# Refining an antibody Fv against ribosomal protein bL21

The starting design was an antibody Fv modelled across the strands and adjoining loops of large ribosomal subunit protein bL21 from Cutibacterium acnes. All structures and effects here were computed, not measured, with each effect judged by comparing predicted interfaces.

Target: MYAIVRSGGRQHKVAVGDVVEIDKVADEAGSSIELTPLLVVDGESVTSDKDVLGKVKVTAEVLGETKGPKIRILKYKNKTGYKKRQGHRQKYTQVKVTGIEG

Starting design: VH: EVQLVESGGGLVQPGRSLRLSCTASGFTFSDYRMDWVRQAPGKGLEWVAEILTKSEGGHTEYAESVKGRFTISRDDSKSIVYLQMNSLRTEDTALYYCTRISIYLTSSSASLFMDVWGKGTTVTVSS VL: DIQMTQSPSSVSASVGDRVTITCRASQSIHSFLNWYQQKPGKAPKLLIYKADILESGVPSRFSGSGSGTDFTLTISSLQPEDFASYFCQQDLTRPYTFGGGTKVEME

Numbering is sequential along each chain. Antibody residues are labelled VH or VL, and unlabelled residues belong to the target.

In the heavy chain, VH R33 hydrogen-bonded to the backbone of V16, VH S55 paired its backbone with those of M1 and G43, and VH H59 lay against Y2 and hydrogen-bonded to K13. VH A110 rested on T98 and made a backbone hydrogen bond to K96.

The light chain gathered around the strand residues L63 and K96. VL H30, VL F32 and VL L92 surrounded L63, with the histidine also bonding to its backbone. K96 met the ring of VL F32 and formed a salt bridge with VL D91. On another strand, VL T93 covered V19 and VL R94 formed a salt bridge with D18.

Each step was made from, and compared with, the best design so far, called the working design.

## Step 1: VH S55N

The CDR-H2 mutation VH S55N left predicted affinity about the same. Asparagine kept the backbone hydrogen bond with M1 but not the one with G43, and its amide found no steady partner. Elsewhere, VH S109 gained a hydrogen bond to E61, while VL L92 and VL T93 lost their packing against L63 and V19. The starting sequence remained the working design.

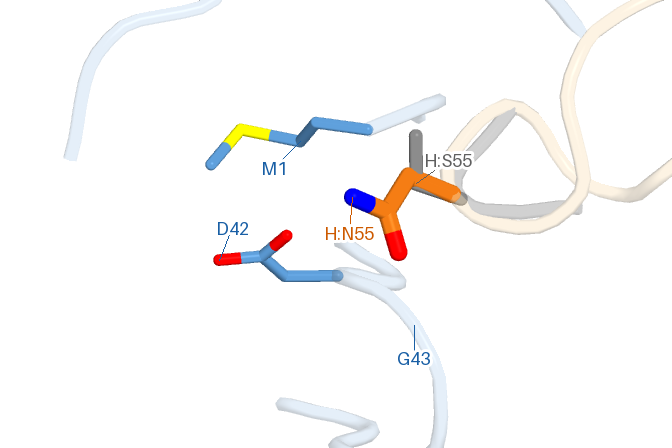
VH S55N near M1, D42 and G43, with the old side chain in gray, the new one in orange and target residues in blue. Here and below, any dashes link polar atoms that lie close in one sampled model; the text goes by what most predictions agree on, which may be fewer bonds.

## Step 2: VH T106S + VL H30F

Combining VH T106S in CDR-H3 with VL H30F in CDR-L1 was expected to reduce affinity. The threonine had made no steady contact, whereas the histidine had both leaned on L63 and bonded to its backbone. A phenyl ring cannot supply that bond, which may explain the decline. However, the variant could not be placed reliably on the target, and neither mutation was tested alone. Both were discarded.

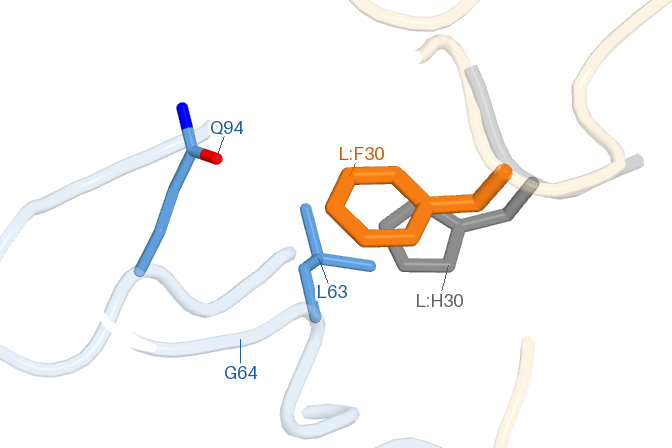
VL H30F beside L63, G64 and Q94.

## Step 3: VL F32Y

VL F32Y, in CDR-L1, was expected to enhance affinity greatly. Phenylalanine had lain against L63 and K96. Tyrosine stayed against K96 but exchanged the L63 contact for packing and a hydrogen bond with E61. VL H30 also gained a bond to E61, although VL D91 lost its salt bridge with K96.

Tyrosine plausibly suited this site because its ring could cover the hydrocarbon portions of lysine and glutamate while its hydroxyl donated to the carboxylate. The mutation entered the working design.

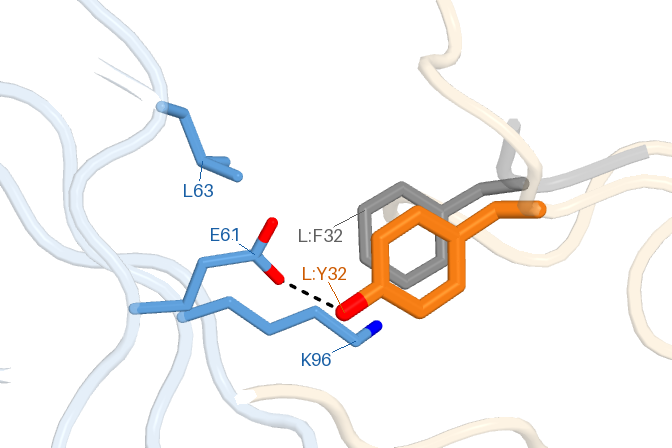
VL F32Y with E61, L63 and K96.

## Step 4: VH S109T

Predicted affinity hardly moved with VH S109T in CDR-H3. Like serine, threonine only grazed E61 and T98, so its extra methyl group apparently had little to fill. VH S107 gained a backbone hydrogen bond to T98, while VL H30 lost its bond to E61. Serine was retained.

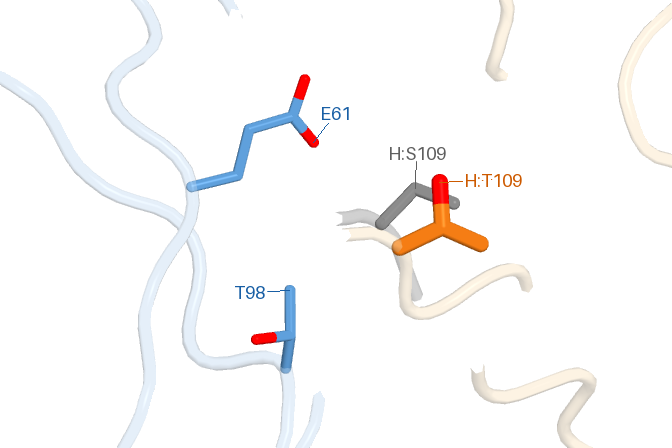
VH S109T next to E61 and T98.

## Step 5: VH R33W

In CDR-H1, VH R33W was expected to reduce affinity sharply. Arginine had hydrogen-bonded to the backbone of V16 in a target loop, a task suited to a long, flexible side chain tipped with donors. The rigid, bulky indole may have been unable to fit or reach the same spot, though no dependable binding arrangement emerged to show this. Arginine stayed.

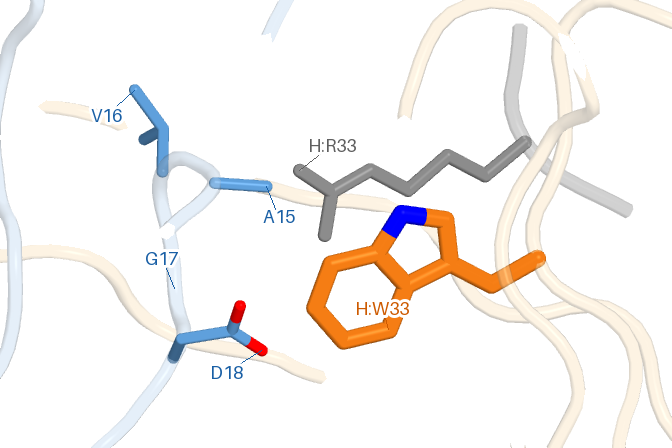
VH R33W alongside A15, V16, G17 and D18.

## Step 6: VL Y32N

The CDR-L1 mutation VL Y32N lowered predicted affinity. Tyrosine had bonded to E61 and nestled against both E61 and K96. With asparagine, the Fv sat differently, and the new side chain merely brushed G17 and K96. Polarity alone therefore seemed insufficient: phenylalanine offered a ring and asparagine a donor, but tyrosine combined them with greater reach. The working design kept its tyrosine.

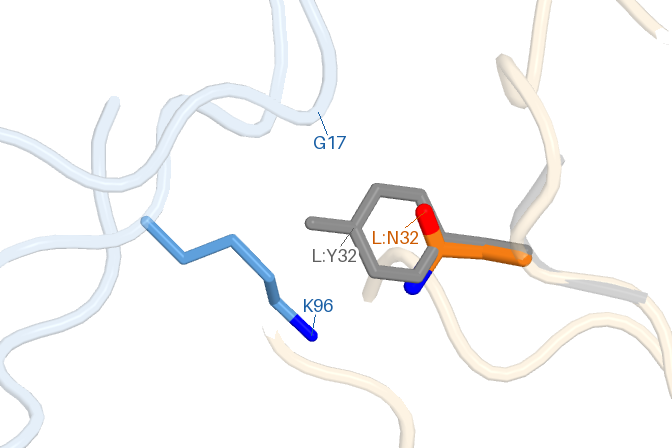
VL Y32N near G17 and K96, with the old binder laid onto the new pose.

## Step 7: VH L105I + VL H30Y

VH L105I + VL H30Y, in CDR-H3 and CDR-L1, probably reduced predicted affinity. Leucine had only skimmed V16 and T98, whereas isoleucine settled against V16. The new tyrosine preserved histidine's packing and backbone bond at L63 but lacked its bond to E61.

VH H59 gained a hydrogen bond to K13, while VH A110 drew away from T98 and VL Y32 lost its packing against E61. The losses may have outweighed the gains, but this step could not apportion the effect. Neither mutation was kept.

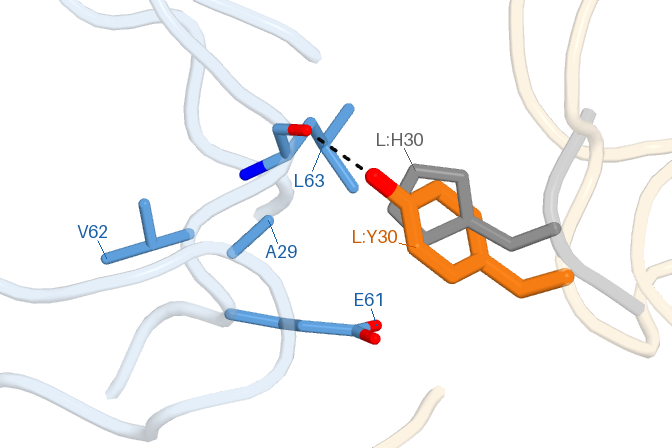
VL H30Y with A29, E61, V62 and L63.

## Step 8: VH S108V

VH S108V, in CDR-H3, was expected to leave affinity essentially unchanged. Serine had made glancing contact with G30, E61 and T98, and valine extended this to S32 without packing firmly, suggesting that little of its hydrophobic surface was buried. The bonds from VH S55 to G43 and from VL H30 to the L63 backbone were lost. The working design stayed as it was.

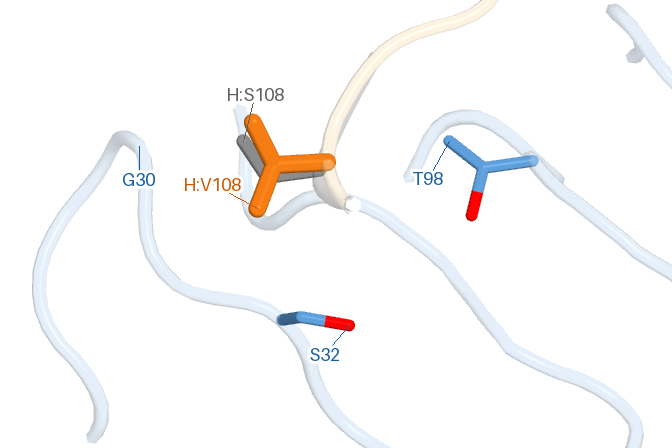
VH S108V near G30, S32 and T98.

## Step 9: VL H30Y

On its own, VL H30Y in CDR-L1 made no appreciable difference to predicted affinity. Tyrosine again preserved the L63 interactions without bonding to E61, and VL Y32 again lost its packing there. In possible compensation, VH K54 formed a salt bridge with E44 and VH H59 bonded to K13.

The mutation was not adopted. Its neutrality suggested that the probable decline in step 7 involved VH L105I, either alone or through the combination.

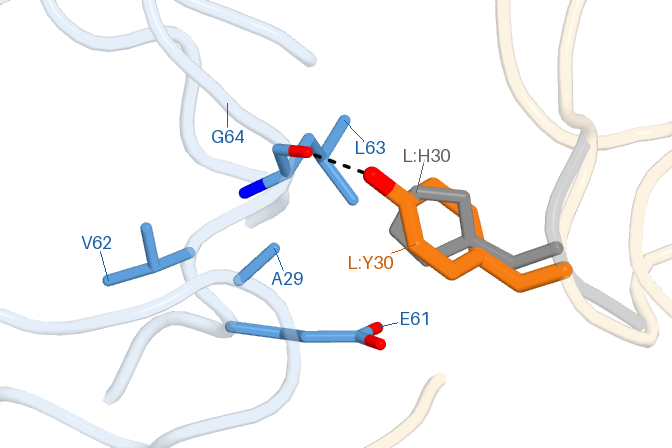
VL H30Y among A29, E61, V62, L63 and G64.

## Step 10: VH S109Y

With VH S109Y in CDR-H3, affinity was expected to stay about level. Even this large ring remained at the fringe of E61 and T98. VH H59 bonded to K13, VH L105 settled against V16 and VH S107 made a backbone bond to T98, but VL H30 lost its bond to E61 and VL T93 its packing on V19. Since serine, threonine and tyrosine fared alike, this side chain seemed peripheral, and serine remained.

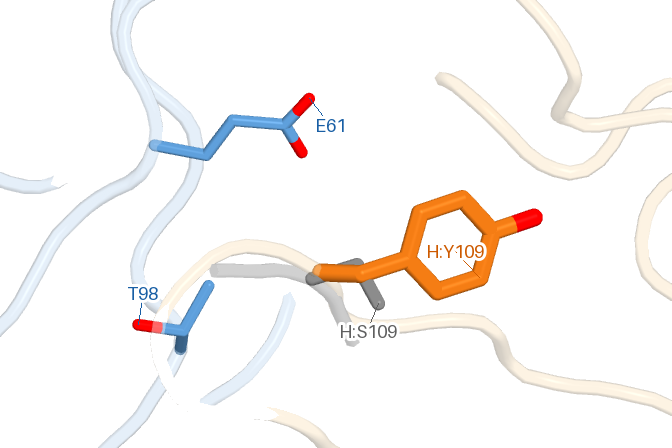
VH S109Y beside E61 and T98.

## Step 11: VL H30Y + VL L92F

Pairing VL H30Y in CDR-L1 with VL L92F in CDR-L3 was expected to reduce affinity severely. Both original residues had rested on L63, with the histidine also bonding to E61 and the L63 backbone, and the leucine's backbone bonding to K96. The variant's placement was too uncertain to assign new contacts.

Because VL H30Y alone was tolerated, the result implicated the phenylalanine, by itself or together with the tyrosine. Larger rings may have crowded L63. The pair was dropped.

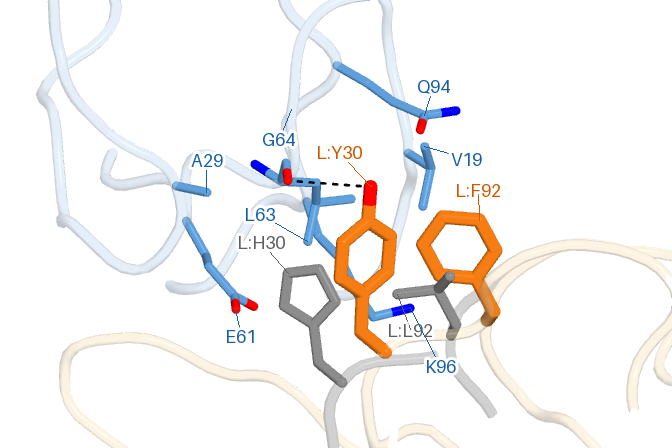
VL H30Y + VL L92F with surrounding target residues including V19, E61, L63 and K96.

## Step 12: VH L105S + VH S108I

The CDR-H3 pair VH L105S + VH S108I was expected to enhance affinity. Where leucine had made only faint contact with V16 and T98, serine hydrogen-bonded to the T98 backbone. The isoleucine lay loosely by G30, S32, E61 and T98, much as valine had, and VH S107 gained a backbone bond to T98.

A small polar residue may have let the loop engage this strand more closely, but neither mutation was tested alone, so the gain belonged to the pair. Both joined VL F32Y in the working design.

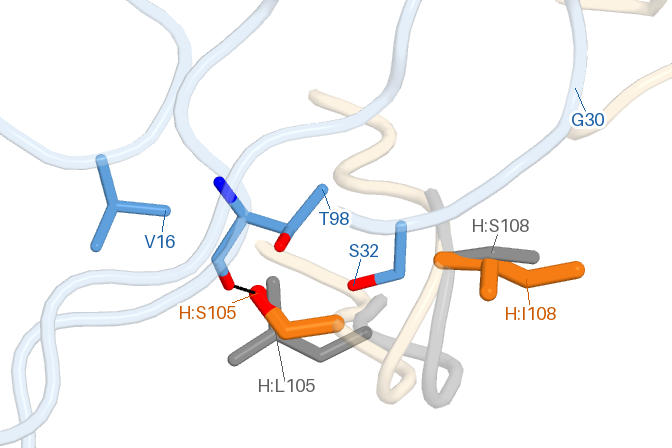
VH L105S + VH S108I near V16, G30, S32 and T98.

## Step 13: VH H59E + VH I108Y

Little change in affinity was predicted for VH H59E + VH I108Y, in CDR-H2 and CDR-H3. Histidine had lain against Y2 and K13. Glutamate gave up Y2 but stayed against K13, forming a salt bridge with it. Tyrosine replaced isoleucine's loose contacts with packing against S32. Surface salt bridges often yield little because both charges must shed water, which may partly explain the even result. Neither mutation was carried forward.

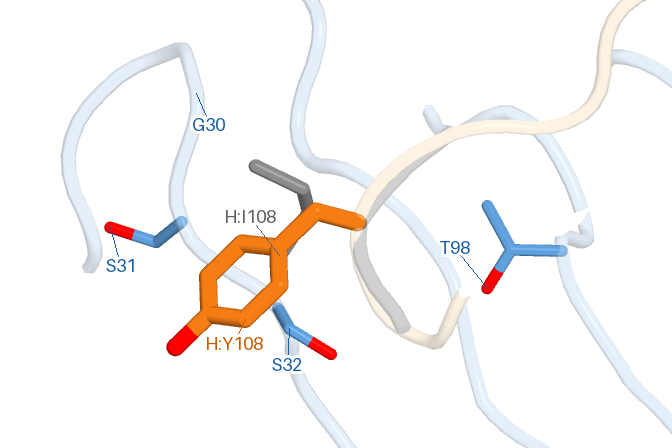
VH I108Y with G30, S31, S32 and T98.

## Step 14: VH S55H

VH S55H, in CDR-H2, was expected to enhance affinity slightly. Histidine preserved serine's backbone bonds with M1 and G43 and added a hydrogen bond to D42, whose carboxylate is a natural acceptor for an imidazole NH. Asparagine had made no such bond in step 1. VH H59 lost its packing against Y2 and K13, perhaps limiting the benefit. The mutation was kept.

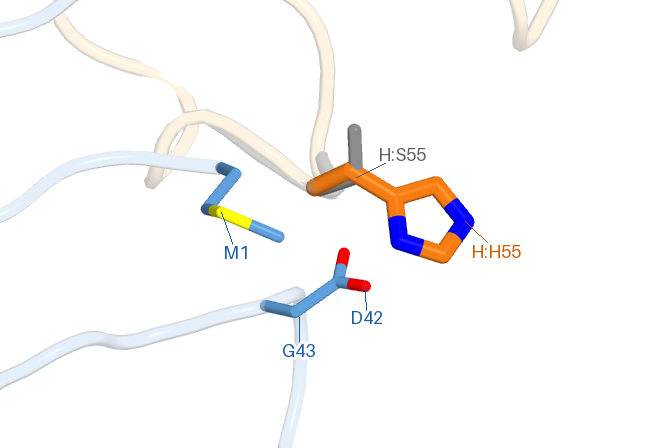
VH S55H beside M1, D42 and G43.

## The final design and what the target favored

The best design carried VH S55H + VH L105S + VH S108I + VL F32Y. Its interface was modelled with confidence, and its predicted affinity was far above that of the start.

Final design: VH: EVQLVESGGGLVQPGRSLRLSCTASGFTFSDYRMDWVRQAPGKGLEWVAEILTKHEGGHTEYAESVKGRFTISRDDSKSIVYLQMNSLRTEDTALYYCTRISIYSTSISASLFMDVWGKGTTVTVSS VL: DIQMTQSPSSVSASVGDRVTITCRASQSIHSYLNWYQQKPGKAPKLLIYKADILESGVPSRFSGSGSGTDFTLTISSLQPEDFASYFCQQDLTRPYTFGGGTKVEME

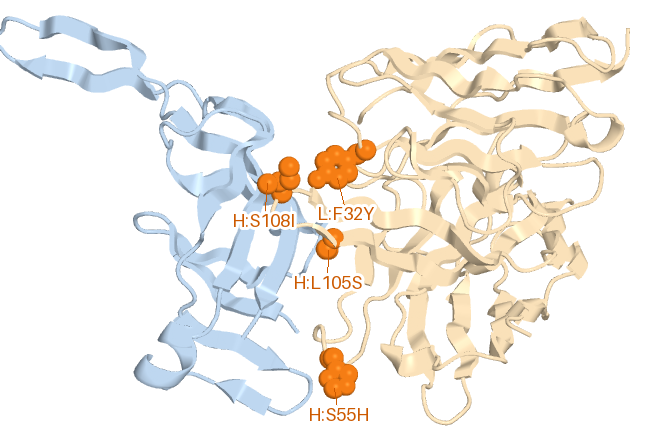
The final complex, with the target in pale blue, the binder in pale orange and side chains that differ from the start as orange spheres.

The predictions favored hydrogen bonds to the target's backbone and acidic side chains, supported by packing around L63 and K96. The clearest preference was for tyrosine at VL 32, offering both a ring and a donor to E61. Arginine at VH 33 served the V16 backbone, a ring able to hydrogen-bond suited VL 30, and leucine suited VL 92. Histidine at VH 55 offered a small advantage near D42, and serine at VH 105, paired with isoleucine at VH 108, was favored beside T98. VL D91, VL T93 and VL R94 also contributed contacts but were never varied.

Added bulk alone brought no predicted benefit at VH 108 or VH 109. The predictions argued against tryptophan at VH 33, a short amide at VL 32 and, on evidence from paired mutations only, phenylalanine at VL 30 or VL 92 beside L63.